A nanobody against a Streptomycetaceae isomerase

The target is 5-carboxymethyl-2-hydroxymuconate delta isomerase from Streptomycetaceae. The site is formed mainly by two helical segments and their adjoining loops.

Target sequence: MPHITVDYSPQLADAFDRPGFVRELHPLVREWVASRGVCKTFFRPAAETWVDASDGQLVAFVHIAIGLLPGRPEGLKARLSEEVLRLLDKHLRPVLGREVVRSAEVRDLTASYRLRTGW

Starting nanobody (VHH) sequence: EVQLVESGGGVVQPGRSLRLSCAASGFTIRDYYMHWVRQAPGKGLEWIGNIYPSGRTNYNPSLKSLVTISRDDSTNTLYLQMNSLRAEDTAIYYCARGKPGSDSPLPEYFDYWGKGTLVTVSS

Backbone model:
């Protein structure tokens, strides 16, 4: 039941092919962790951003957090984070004069996690 | 504390055989469905097979002629015998414990995993 959030600087909106990213991200995650669960991704543009001492004019960011049912090895999760960053770079066009800080993590969903589908 | 520790990985030549071990502690291995899973470089997880508490085994159909899973209850150890190794068998190999009462091959039904052991099949 992958639960994915993507926090990003809103000035990246034109450079970030979010639909194309998701189209490849969901199969990647499912195959990597052998999940048959519903894969969900939430894109969350930040209302205000700061990276180090810089506002969002010169330095922007994208952070991807992937929540999985617990139990998978840390090495497998770390390698998935690397693959997700590689995929992000395929779907994020460079922006002249702007550095983009990119990060990804994989974390365990808590034991209280529940999912319902259908309606 | 439940632990699973894989060993026996390394570099082997194509066509050779290799046996991996998974030492279990903190539980009795015979009481659970135990699984072997692998991950090739840049690929997703592939289920290899399992062994039932009864000792019955099930295998991924694409691998069943190449692998044998066994268990030694007296040493609380799970084994994977792999024969006629090929370059595509290069992977990190994991043992995992199935959740109580589940024989499912899906990783979301495994509650404990080892750290993995690397097998490299190379000339």
């Amino acid at each position: 039941m992958p639960h994915i959030t993507v926090d990003y600087s809103p000035q990246l909106a034109d450079a970030f092919d979010r639909p194309g990213f998701v189209r490849e991200l969901h199969p990647l995650v499912r195959e990597w962790v052998a999940s048959r669960g519903v894969c969900k991704t939430f894109f969350r543009p930040a209302a205000e951003t700061w990276v180090d001492a810089s506002d969002g004019q010169l330095v922007a960011f994208v952070h991807i957090a992937i929540g999985l049912l617990p139990g998978r090895p840390e090495g497998l999760k770390a390698r998935l984070s690397e693959e997700v960053l590689r995929l992000l770079d395929k779907h994020l066009r460079p922006v002249l004069g702007r550095e983009v800080v990119r990060s990804a993590e994989v974390r365990d969903l808590t034991a209280s996690y529940r999912l319902r589908t259908g309606w | 504390e439940v632990q699973l520790v894989e060993s026996g990985g390394g570099v082997v030549q194509p066509g050779r055989s290799l046996r991996l071990s998974c030492a279990a502690s903190g539980f009795t291995i015979r009481d659970y469905y135990m699984h072997w899973v692998r991950q090739a470089p840049g690929k997703g997880l592939e289920w290899i097979g399992n062994i039932y508490p009864s000792g019955r085994t099930n295998y991924n159909p694409s691998l069943k002629s190449l692998v044998t899973i066994s268990r030694d209850d007296s040493t609380n150890t799970l084994y994977l015998q792999m024969n006629s190794l090929r370059a595509e068998d290069t992977a990190i190999y994991y043992c995992a414990r199935g959740k109580p009462g589940s024989d499912s091959p899906l990783p979301e039904y495994f509650d404990y995993w080892g750290k993995g052991t690397l097998v490299t099949v190379s000339s």

Residues are numbered sequentially along each chain, without an antibody numbering scheme. All structures and outcomes here are model predictions, and experiments might show something different.

In the starting design, the binder's framework meets the helices. Its Leu45 makes backbone-to-backbone hydrogen bonds with target Glu31 and Trp32, and its Gln39 and Tyr94 hydrogen-bond to target Arg79. Along the loops, framework Trp113 lies against target Gly71, Arg72 and Pro73, while CDR3, the binder's third hypervariable loop, reaches target Ala34 and Arg36. Each variant is compared with the baseline, the best design so far.

1. The CDR3 edit P107M scores below the baseline. Binder Pro107 rests against target Ala34, whereas the methionine variant cannot be placed reliably. Proline restricts its backbone, so removing it may loosen this version of the loop, but there are no new contacts to confirm that.

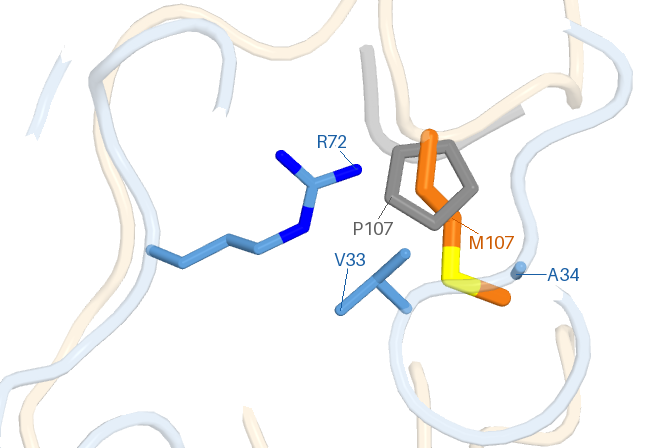
P107M beside target Val33, Ala34 and Arg72, with the old side chain in gray, the new one in orange and target residues in blue. Dashes in these pictures mark polar contacts in a single prediction; the text goes by what most predictions agree on, which may be fewer bonds.

2. Combining T28S in CDR1 with L106D in CDR3 gives a much poorer predicted binder. Binder Thr28 has no lasting contact with the target, while Leu106 lies against target Arg36. Aspartate could in principle pair with that arginine, yet no dependable binding arrangement emerges. The effects of the two edits cannot be separated.

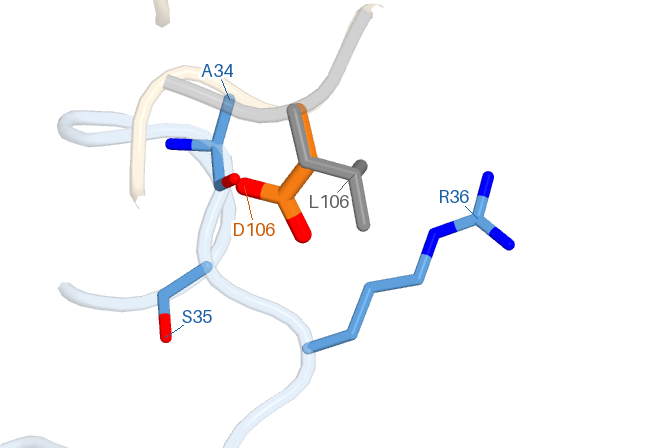
L106D, overlaid on the baseline pose, near target Ala34, Ser35 and Arg36.

3. P107I is predicted to destabilize the complex greatly. Isoleucine is nonpolar, like the proline that touches target Ala34, but the model finds no convincing placement for the variant. Hydrophobicity alone seems insufficient here, and the starting design remains the baseline.

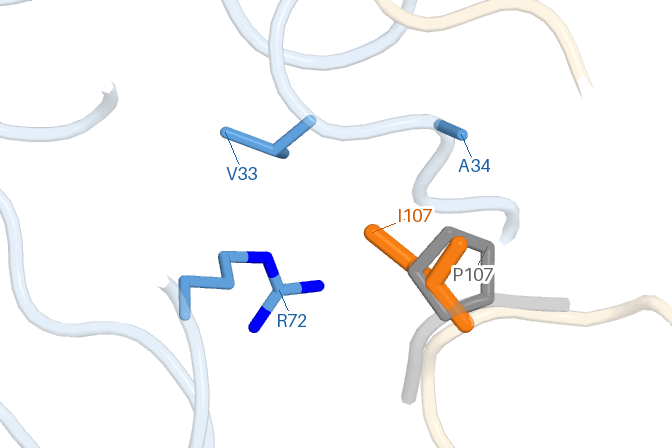
P107I with target Val33, Ala34 and Arg72.

4. With K99R, L106D and E108D, all in CDR3, the variant scores above the baseline. Binder residue 99 has no persistent contact before or after, and Asp106 only grazes target Ala34 and Arg36. Where binder Glu108 merely brushed the site, Asp108 hydrogen-bonds to target Ser35, packs against Ser35 and Leu69, and forms a salt bridge with Arg72. The shorter acid plausibly positions its charge better, though its contribution is not isolated here. All three edits are carried forward.

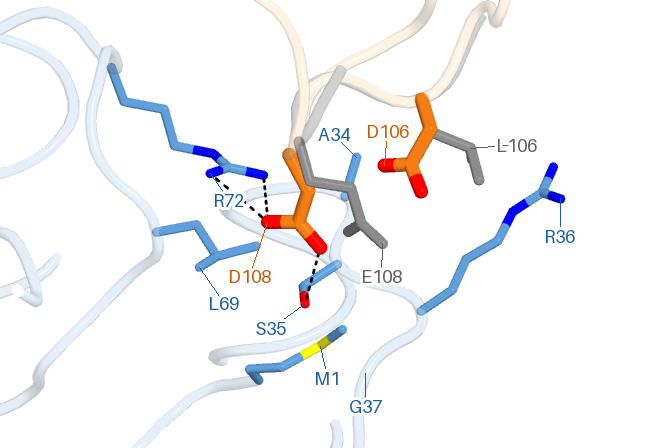
E108D and L106D among target Ala34, Ser35, Arg36, Leu69 and Arg72.

5. Together, P107I and D108E are predicted to be harmful. Binder Ile107 keeps the contact with target Ala34. Glu108 still engages target Ser35 and Leu69 and adds hydrogen bonds to the backbone of Met1 and Arg36, but loses the salt bridge with Arg72. The added bonds may not repay that loss, although the isoleucine could share the blame.

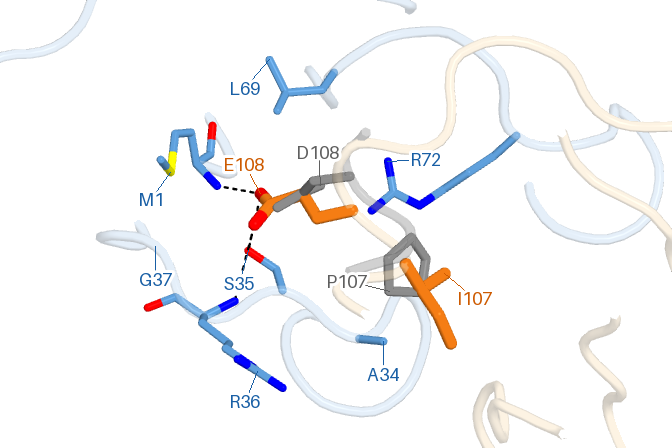
D108E and P107I with target Met1, Ala34, Ser35, Arg36, Leu69 and Arg72.

6. The CDR3 pair Y109W and F110H makes the nanobody less likely to bind, by the model. Binder Tyr109 leans on target Leu69, a contact the larger tryptophan does not maintain. Residue 110 only skims target Pro70 and Gly71 in either form. Lost packing against the leucine is the likelier cause, but the edits are not tested apart.

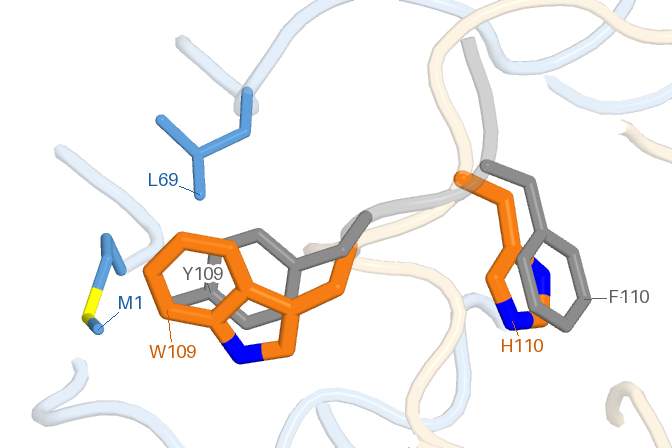
Y109W and F110H with target Met1 and Leu69.

7. On its own, D108E scores far below the baseline. Binder Asp108 links target Ser35 and Arg72, and with glutamate the complex has no well-defined arrangement. Charge is unchanged, so the extra methylene appears to be the problem. The contacts do not explain why the penalty is milder alongside P107I in variant 5.

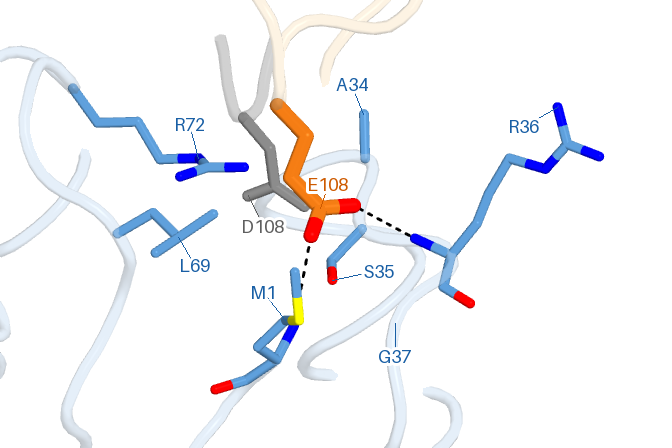
D108E amid target Ser35, Arg36, Leu69 and Arg72.

8. D108R is predicted to be very harmful. The binder's salt-bridge partner for target Arg72 becomes a long, positively charged side chain, and the nanobody can no longer be positioned with confidence. Repulsion and crowding are both reasonable explanations.

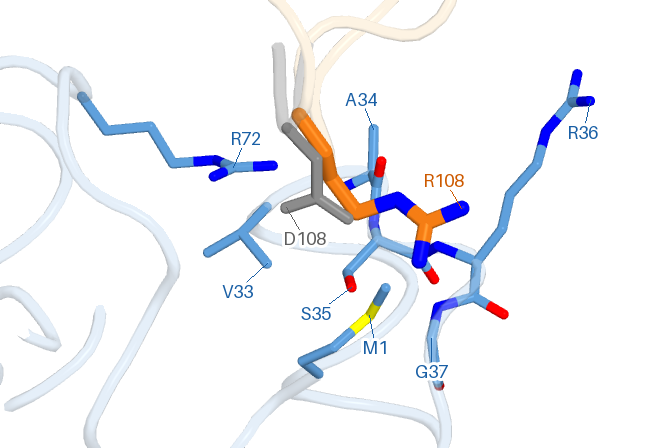
D108R, overlaid on the baseline pose, near target Ser35, Arg36 and Arg72.

9. A much poorer predicted binder results from Y33F with D108E. Binder Tyr33, in CDR1, has no regular target contact to lose, whereas Asp108 holds target Ser35 and Arg72. The variant yields no trustworthy pose. Since D108E alone behaves similarly, the outcome says little about removing the tyrosine's hydroxyl.

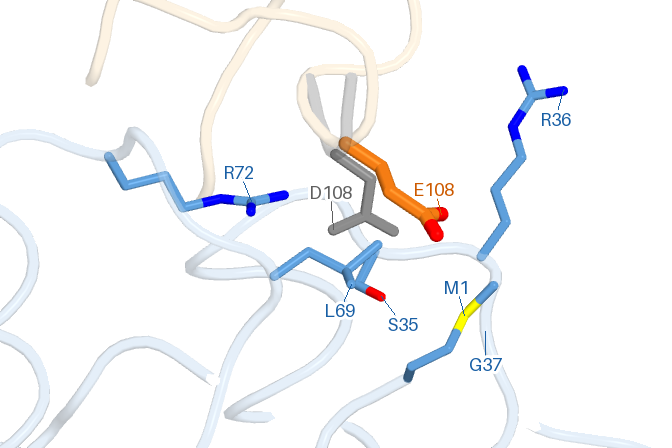
D108E, overlaid on the baseline pose, near target Ser35, Leu69 and Arg72.

10. P107W scores far below the baseline. Tryptophan still touches target Ala34, but binder Leu45 loses its backbone hydrogen bond with target Trp32. The bulky indole may shift the nanobody enough to disturb the framework's fit, so an edit can keep its own contact while costing one elsewhere.

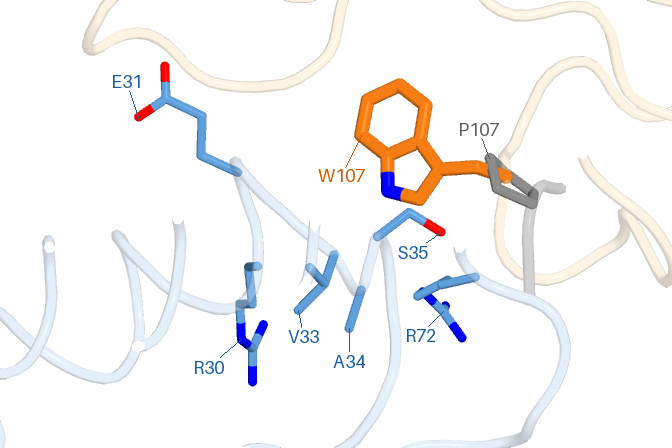
P107W with target Glu31, Val33, Ala34, Ser35 and Arg72.

11. Made on the present baseline, P107M is predicted to stabilize the complex and is kept. Methionine preserves the contact with target Ala34, while binder Asp106 now packs against target Arg36 and binder Asp108 gains a hydrogen bond to that arginine's backbone. The same edit scores below its baseline in variant 1, which lacks K99R, L106D and E108D. A flexible, unbranched residue may help the loop settle only when its neighbours suit the site.

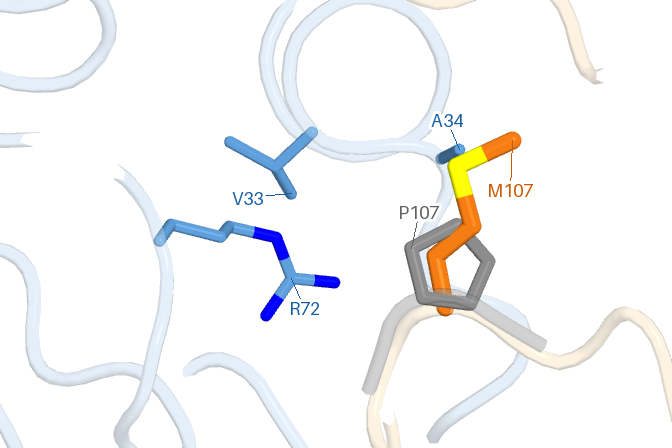
P107M with target Val33, Ala34 and Arg72.

12. With D106G and D108P, the nanobody is far less likely to bind, by the model. The edits remove the two acidic side chains that engage target Ser35, Arg36 and Arg72, and no reliable complex is found. Glycine and proline also alter backbone freedom, so both lost contacts and a changed loop shape may contribute.

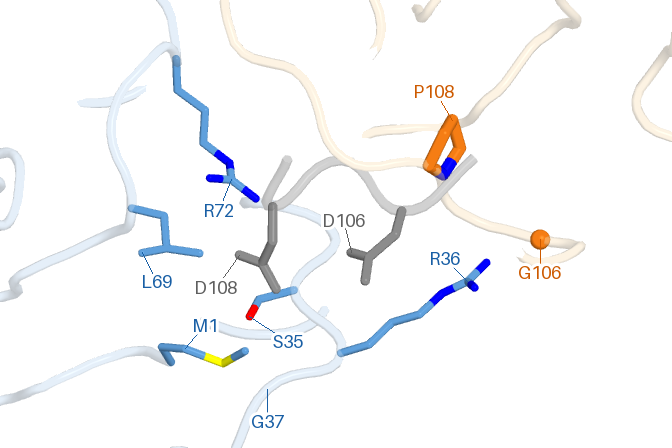
D106G and D108P, overlaid on the baseline pose, near target Ser35, Arg36, Leu69 and Arg72.

13. The CDR3 edit D103A gives a better predicted binder and joins the baseline. Neither aspartate nor alanine makes a sustained contact with the target, so direct interactions do not account for the gain. An effect on the loop's shape or charge is possible.

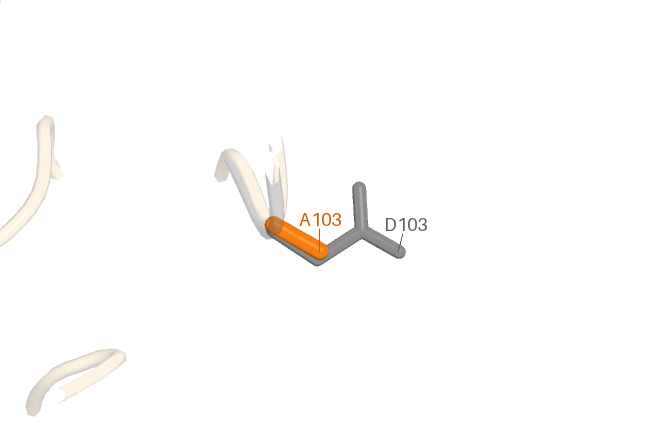
D103A, with no target residue close enough to be drawn.

14. D108L combined with F110A is predicted to destabilize the complex severely. Leucine branches as aspartate does, but its side chain can neither hydrogen-bond to target Ser35 nor pair with Arg72. Binder Phe110 has only a glancing contact with target Pro70 and Gly71, though its ring might support the loop. The variant has no dependable pose, and either edit could contribute.

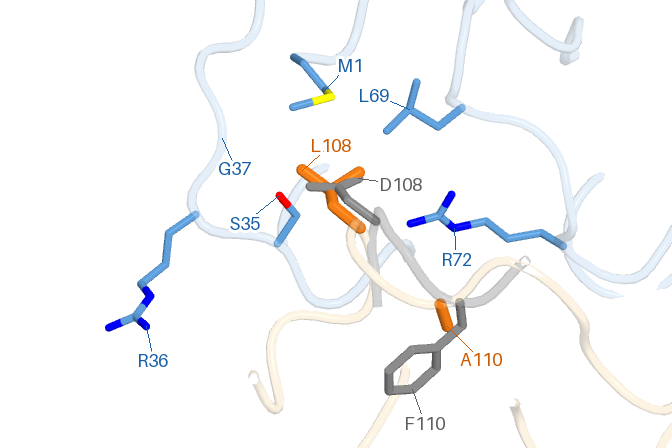
D108L and F110A with target Ser35, Arg36, Leu69 and Arg72.

15. The D106S variant scores below the baseline. Binder Asp106 lies against target Arg36, which serine scarcely reaches. The smaller, neutral side chain probably gives up some packing and perhaps some electrostatic attraction, although the aspartate shows no salt bridge there.

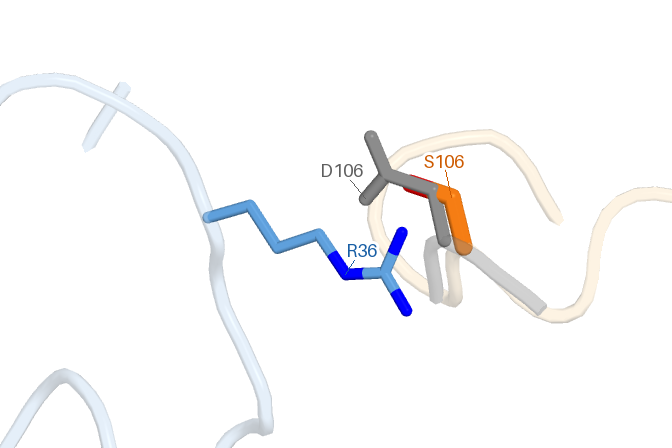
D106S beside target Arg36.

16. Jointly, I29V in CDR1 and D111T in CDR3 are predicted to be helpful, and both are retained. Binder residue 29 has no consistent target contact in either form. Asp111 lightly touches target Gly71, and Thr111 brushes Pro70 as well. So small a difference neither explains the gain nor shows which edit produces it.

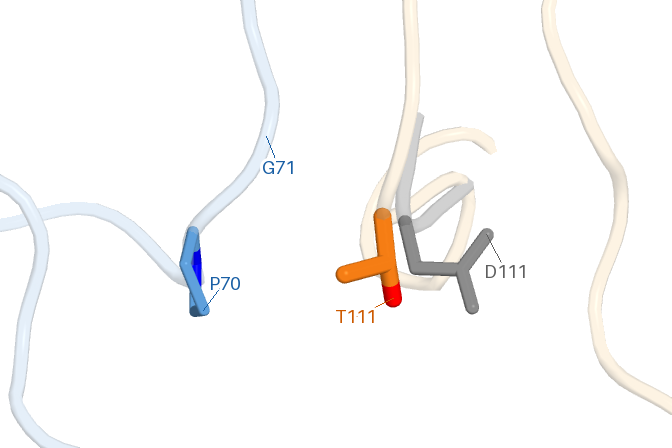
D111T beside target Pro70 and Gly71.

The best design overall is variant 16, which carries I29V, K99R, D103A, L106D, P107M, E108D and D111T. It scores far above the starting design, and its interface is predicted with confidence.

Final sequence: EVQLVESGGGVVQPGRSLRLSCAASGFTVRDYYMHWVRQAPGKGLEWIGNIYPSGRTNYNPSLKSLVTISRDDSTNTLYLQMNSLRAEDTAIYYCARGRPGSASPDMDYFTYWGKGTLVTVSS

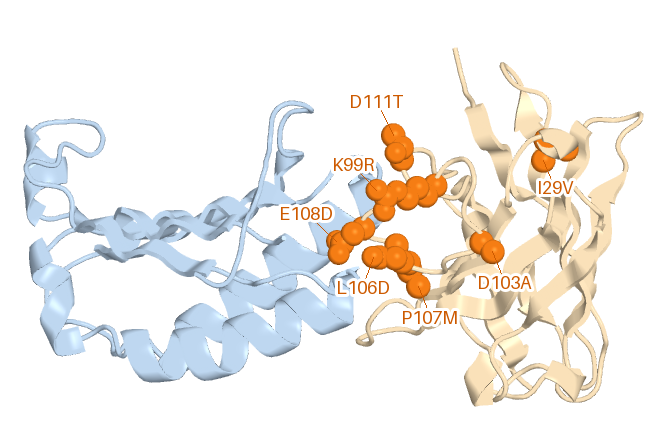
The whole final complex, with the target in pale blue, the binder in pale orange and side chains that differ from the start as orange spheres.

The predictions favor a binder that engages this target with both framework and CDR3. In the framework, polar groups on Gln39 and Tyr94 hydrogen-bond to target Arg79, Leu45 combines backbone hydrogen bonds with nonpolar packing against target Val33, Ala34 and Leu76, and aromatic Trp113 covers target Gly71 to Pro73. No variant edits these positions, so their importance is inferred from contacts alone.

In CDR3, the clearest predicted preference is for aspartate at 108, a short acid that reaches both Ser35 and Arg72 of the target. In that setting the model favors aspartate over serine at binder position 106, against target Arg36, and methionine at 107, against target Ala34. Binder Tyr109 appears worth keeping for its contact with target Leu69. Binder Ala103, and Val29 with Thr111, are favored for reasons the contacts leave open. The predictions argue against lengthening, reversing or removing the acid at 108, against tryptophan or isoleucine at 107, and against loop bulk that disturbs the framework's backbone hydrogen bonds.